Biochemist: This site mixes acids, bases and hydrophobic side chains across helices and loops. How can a nanobody pay for stripping water from those charges?

Structural biologist: It needs complementary partners in the right places. The target is annotated as YbhB and YbcL, from Gammaproteobacteria. None of these binders has been made or tested, and all structures and binding effects are predictions.

Biochemist: The target sequence is MAKIQIIVGTVEGTAWKAAQSAAVIMEKLGHQAEVNEETTPQDLLRDSNEILLVCCSTTGNGEIPRNIYPVYSALDNEVLDLSGRRYGVIALGDRGYPRFAHAGLLLEDAFYRSGARRIGDILTIDAQVEDRPHFAAAIWAKDWVNDIGHELH

The starting nanobody is QVQLVETGGGLVQAGGSLRLSCVASGGLSSLKSMGWFRQAPGKERDFVAGIDLEEGATYYQDSVKGRFTISRDNAKNTVYLQMNSLKPEDTAVYYCKARPKRPPGSREPDAVWGRGTLVTVSS

Predicted starting complex, target first:
Amino acid sequence: MAKIQIIVGTVEGTAWKAAQSAAVIMEKLGHQAEVNEETTPQDLLRDSNEILLVCCSTTGNGEIPRNIYPVYSALDNEVLDLSGRRYGVIALGDRGYPRFAHAGLLLEDAFYRSGARRIGDILTIDAQVEDRPHFAAAIWAKDWVNDIGHELH
Amino acid sequence: QVQLVETGGGLVQAGGSLRLSCVASGGLSSLKSMGWFRQAPGKERDFVAGIDLEEGATYYQDSVKGRFTISRDNAKNTVYLQMNSLKPEDTAVYYCKARPKRPPGSREPDAVWGRGTLVTVSS
């Protein structure tokens, strides 16, 4: 049984819906999952037993959504020390734009540079071909939580 | 380069206080951040508190928030951990850690660790 904090970066709520769908499936599988809509940098360090899951949209300009920018800034400046922590990434984007899923990729790099190590692959969700990103996130989360069991052993 | 030396550990009764000190021999100016981790017997090292040496922001694990305070004295090249209201579950070796400034593009920063100082909290 894992304890997961899901960190959401969103402009129009798509990443929030994806995060909620992932949380529901992980809870059905017997894990604790909390979607933190108003994540502060301090929240990442609140409980060392949490595995962190980033679920983040990319703005039309390829930028980090404003609601998660303080978290990104703290990670990018490397003032948070996440040594020993594990994370996953769901990166939403649109291949019709030059910087596909860029916000999620920036967050992934910042987590790694802060000392955390990723479990599994990054999920990218392309709005050009996926009209139900919350289903894609839930399917991925089912497999990702199995990866948690293997990585922690 | 930078070497870290912790002092201030010891035996204390529950409810007591200790102050840990970490002196950075190369000074603080080459460092991005400093912090404290602890390792209880049979457990992995666990984050306790951190301080941003450029902007001064501080961060704490929830289990110590409100009881522990991290601070610095630039003139003495020292970071402190004031530990109040100590509990038996705070018993651990406490390690000072520093993160040097590094060039852009490197994904794996070198970290500098102190040797550790033992804190024992008796009930």

Numbering is sequential along each chain, with no antibody scheme. What happens with S106A and E108L in the binder's CDR3?

Structural biologist: The calculation strongly disfavors that mutant, and finds no reliable pose. Binder S106 has no steady contact, but binder E108 hydrogen-bonds to target Y112, which a leucine side chain cannot do. Either mutation could be responsible.

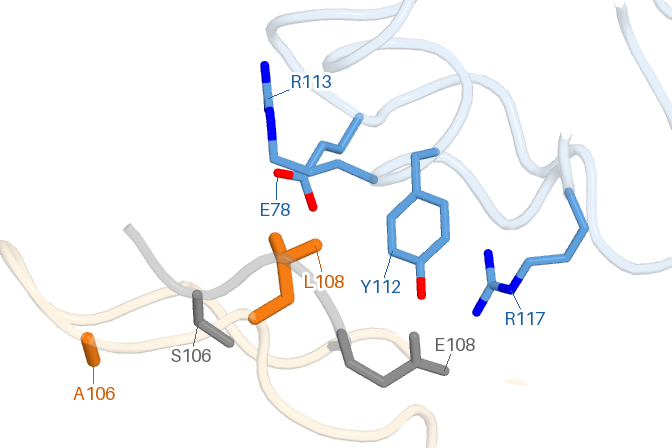
S106A and E108L near target Y112 and R117, with old side chains gray, new ones orange and target residues blue. Dashes in these pictures mark polar contacts in a single prediction; only those that persist from model to model count as bonds in the text.

Biochemist: And S33R in CDR1 with D52E in CDR2?

Structural biologist: Much less likely to bind, by the model, with no trustworthy placement. Binder S33 grazes target E78, and binder D52 rests on target V79. Both replacements are longer, so crowding is plausible.

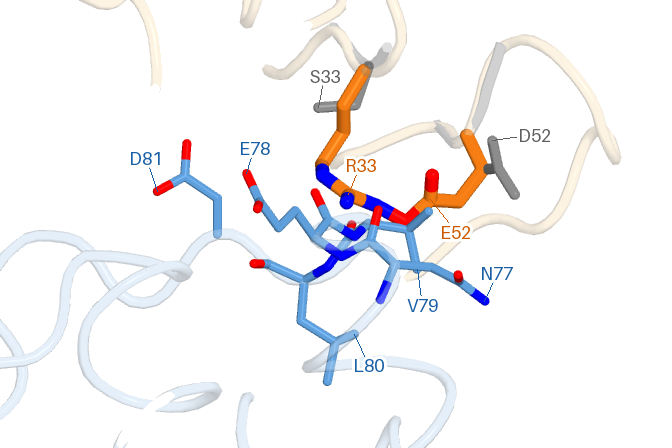
S33R and D52E near target N77, E78 and V79.

Biochemist: What about S33A with P109D in CDR3?

Structural biologist: The calculation disfavors it, and the pose is uncertain. Binder P109 only brushes target R113. Losing proline may loosen the loop, but S33A also removes a hydroxyl, and the effects cannot be separated.

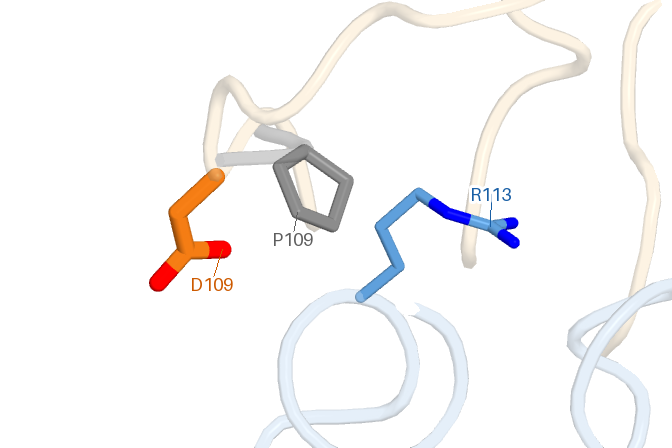
P109D beside target R113.

Biochemist: Y59S, in CDR2?

Structural biologist: Binding becomes far less likely, by the model. The binder's tyrosine covers target L45, V79 and L80. Serine is probably too small for that hydrophobic patch, and no dependable pose emerges.

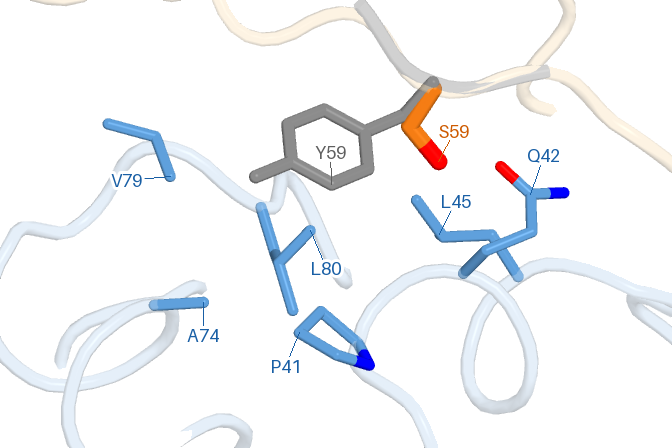
Y59S with target L45, V79 and L80.

Biochemist: How does R107Y in CDR3 fare?

Structural biologist: It is heavily disfavored by the calculation. Binder R107 forms salt bridges with target E108 and D109 and lies against target Y112. Tyrosine cannot supply the charge, which may be why the pose becomes unreliable.

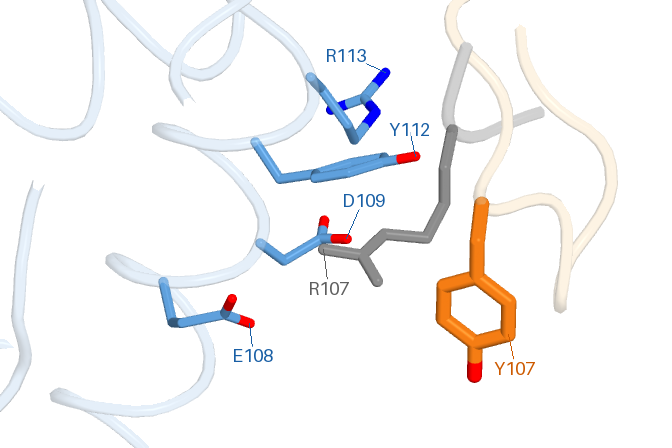
R107Y with target E108, D109 and Y112.

Biochemist: Suppose R102W, also in CDR3, accompanies E108L.

Structural biologist: The model makes binding much less likely and cannot place the mutant confidently. Binder R102 pairs with target E78 and leans on target R113. Tryptophan forfeits that salt bridge while leucine forfeits the hydrogen bond to target Y112, so the blame is unresolved.

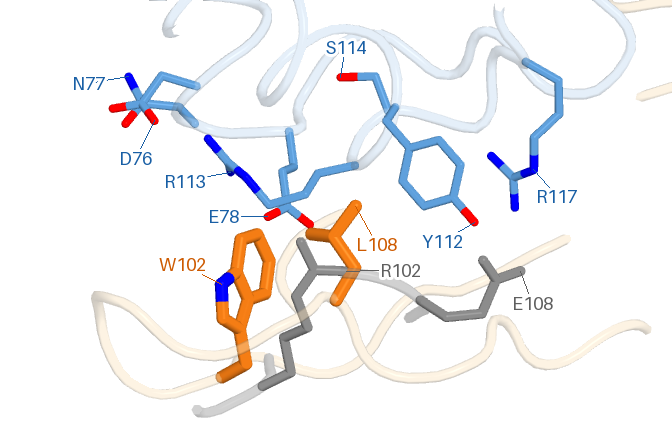
R102W and E108L near target E78, Y112 and R113.

Biochemist: And D52S alone?

Structural biologist: That is favored by the calculation and becomes the current lead. The pose shifts, with the serine against target N77 instead of V79. Binder S33 gains a hydrogen bond to the target's E78 backbone, though binder Y59 leaves target L45 and L80. A small neutral residue may be easier to bury beside this acidic loop.

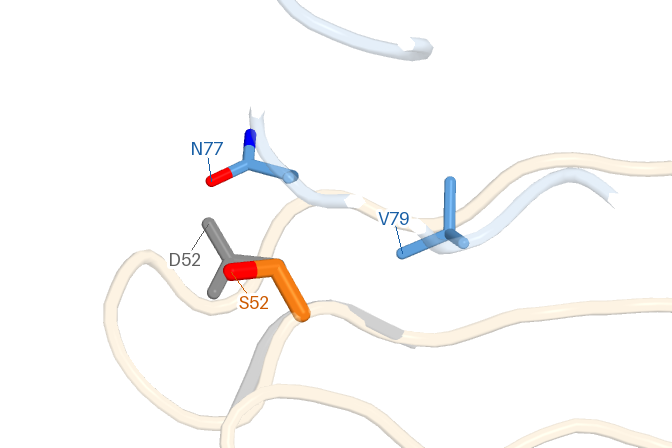
D52S with target N77 and V79.

Biochemist: On that background, R107F?

Structural biologist: It is far less likely to bind than the current lead, by the model. Phenylalanine still touches target Y112, but the salt bridges to target E108 and D109 vanish. Packing alone apparently cannot replace them.

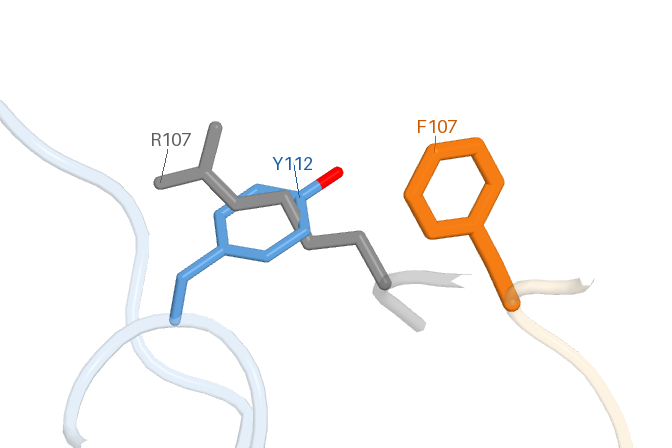
R107F beside target Y112.

Biochemist: What about a polar residue there, R107Q?

Structural biologist: The calculation strongly disfavors it too, leaving no credible pose. Glutamine can donate hydrogen bonds but is shorter and neutral, again suggesting that the target's two acids need a positive partner.

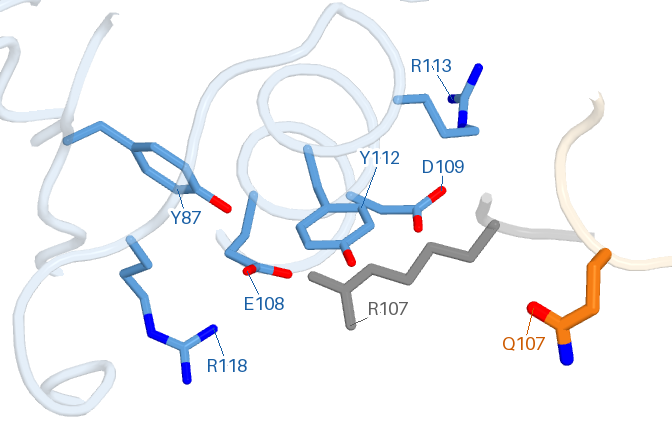
R107Q with target E108, D109 and Y112.

Biochemist: How about Y59T?

Structural biologist: Much less likely to bind, by the model, and without a settled pose. In the current lead, binder Y59 sits against target A74 and V79. Threonine, like serine, offers a hydroxyl but presumably lacks the ring's reach.

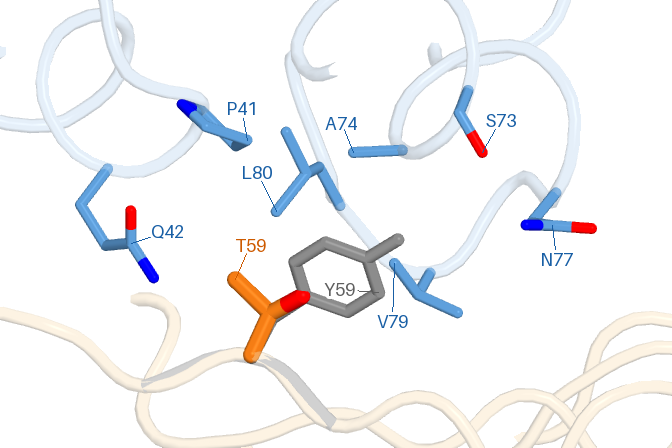
Y59T with target A74 and V79.

Biochemist: And I51M in CDR2?

Structural biologist: The calculation sees essentially no difference, so the current lead stays. Both hydrophobic side chains only skim target V79, leaving little to gain or lose.

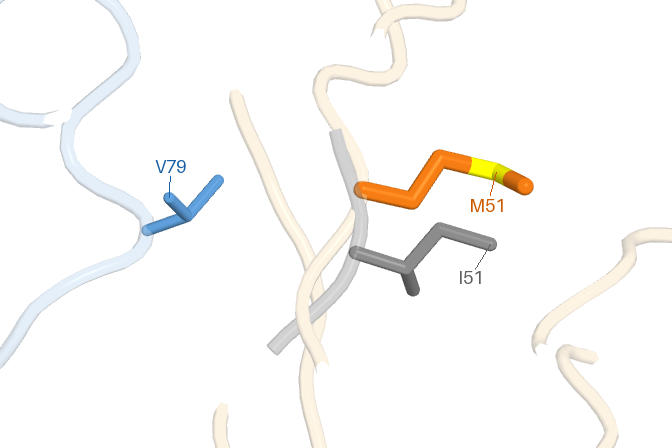
I51M beside target V79.

Biochemist: What does S106R do?

Structural biologist: It makes binding far less likely, by the model, with no convincing placement. Binder S106 has no lasting target contact, so the contacts don't explain this. An effect on CDR3's shape is possible.

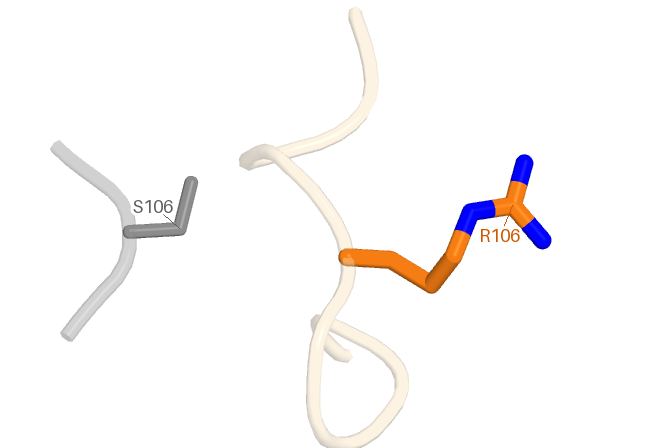
S106R, with no target residue near enough to draw.

Biochemist: G50N in CDR2 with R99D in CDR3?

Structural biologist: The pair is strongly disfavored by the calculation, and the pose is unresolved. Binder R99 forms a salt bridge with target E78, which aspartate would repel. Asparagine also adds bulk where binder G50 grazes target V79, so either could matter.

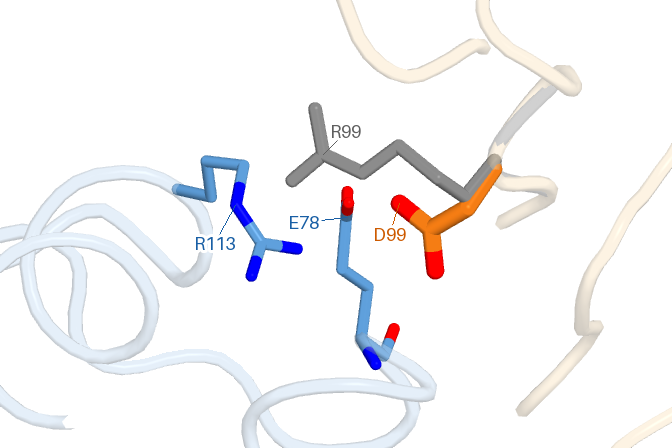
R99D near target E78 and R113.

Biochemist: And R102Y by itself?

Structural biologist: By the model, that mutant is much less likely to bind and has no reliable pose. Binder R102 pairs with target E78 and hydrogen-bonds to the target's R113 backbone. Neither aromatic replacement carries a charge, which suggests the salt bridge matters.

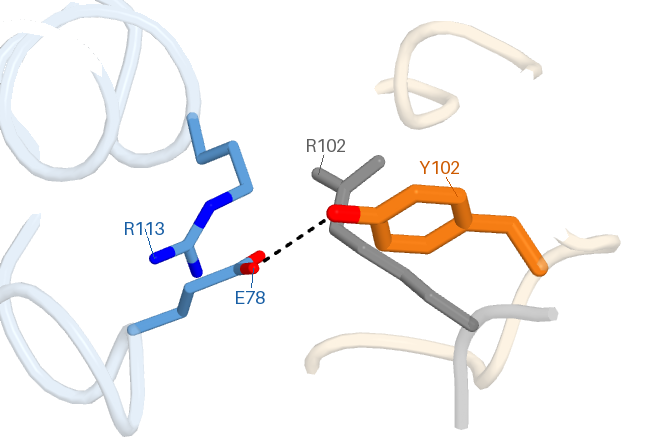
R102Y with target E78 and R113.

Biochemist: What about shortening the binder's acid with E108D?

Structural biologist: The calculation favors it, and it joins D52S in the current lead. By now the glutamate only brushes target Y112, and aspartate makes no steady contact. Elsewhere, binder Y60 gains a backbone hydrogen bond to target Q42, and binder P109 settles against target R113. The benefit may therefore be indirect.

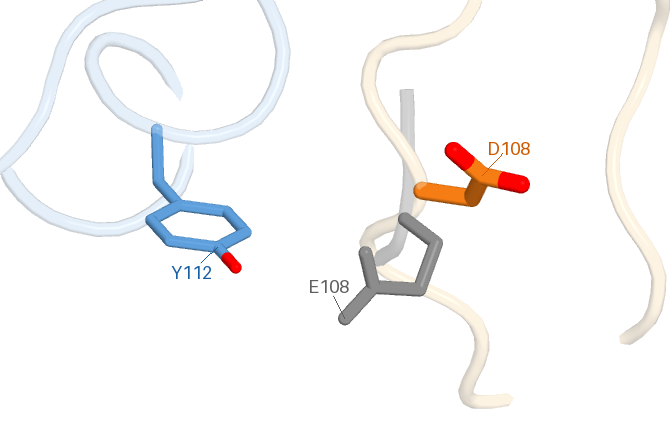
E108D near target Y112.

Biochemist: Then P100R with A111D, both in CDR3?

Structural biologist: That mutant is more likely to bind, by the model, and both mutations carry forward. Neither original residue holds a steady contact, nor does the new arginine, and binder D111 lands near the like-charged target D81, so local contacts don't explain the gain. The pose shifts, bringing binder S52 onto target V79 and binder Y59 onto target P41. Neither mutation can take sole credit.

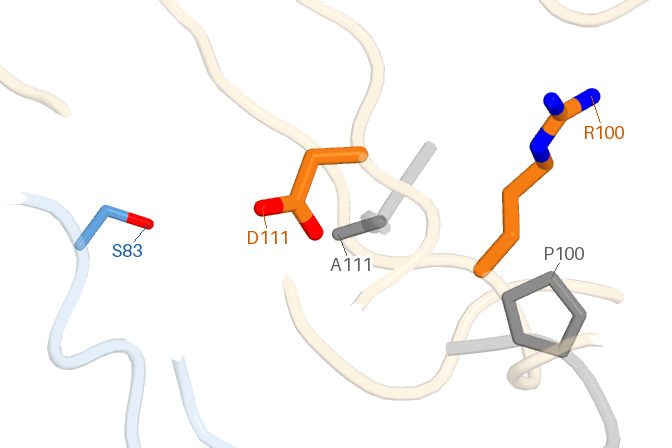
P100R and A111D near target S83.

Biochemist: And S52V with Y59V?

Structural biologist: The calculation disfavors that by a wide margin. Binder V52 adds target N77 to its V79 contact, while binder V59 reaches target Q42, V79 and L80 but misses P41 and L45, which tyrosine covers. The binder's Y60 and D62 also lose their backbone hydrogen bonds. This fits the other ring losses at 59, though S52V may contribute.

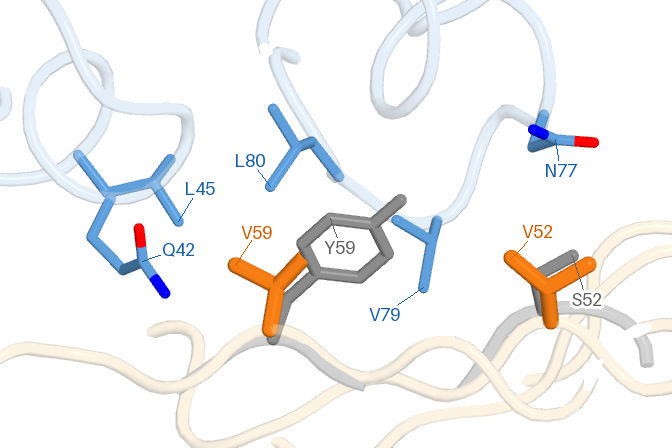
S52V and Y59V with target Q42, L45, N77, V79 and L80.

Biochemist: Which design is best overall?

Structural biologist: The one carrying D52S, P100R, E108D and A111D. By the model, it is far more likely to bind than the start, and its predicted interface is confident. Its sequence is QVQLVETGGGLVQAGGSLRLSCVASGGLSSLKSMGWFRQAPGKERDFVAGISLEEGATYYQDSVKGRFTISRDNAKNTVYLQMNSLKPEDTAVYYCKARRKRPPGSRDPDDVWGRGTLVTVSS

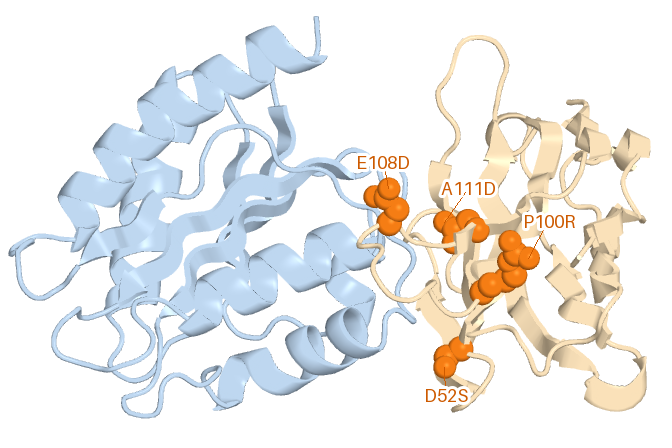
The final complex, with the target pale blue, the binder pale orange and side chains that differ from the start as orange spheres.

Biochemist: So what does this target want from a binder?

Structural biologist: The predictions favor positive CDR3 side chains facing its acids: binder R107 at target E108 and D109, and binder R102 at target E78. Binder K97 and R99 both pair with target D81 in the final pose, though neither is mutated alone.

They also favor a large ring at binder 59, covering target P41, Q42, L45 and L80, and a small neutral serine at binder 52 beside target V79. At binder 108 they prefer aspartate, which in the final pose hydrogen-bonds to target Y112 and pairs with target R117. The framework contributes too, with binder F47 on target L45 and backbone hydrogen bonds from binder Y60 and D62 to target Q42 and R46.

The calculations argue against neutralizing binder R102 or R107, shrinking binder Y59, or placing arginine at binder 106, even though the serine there makes no steady contact.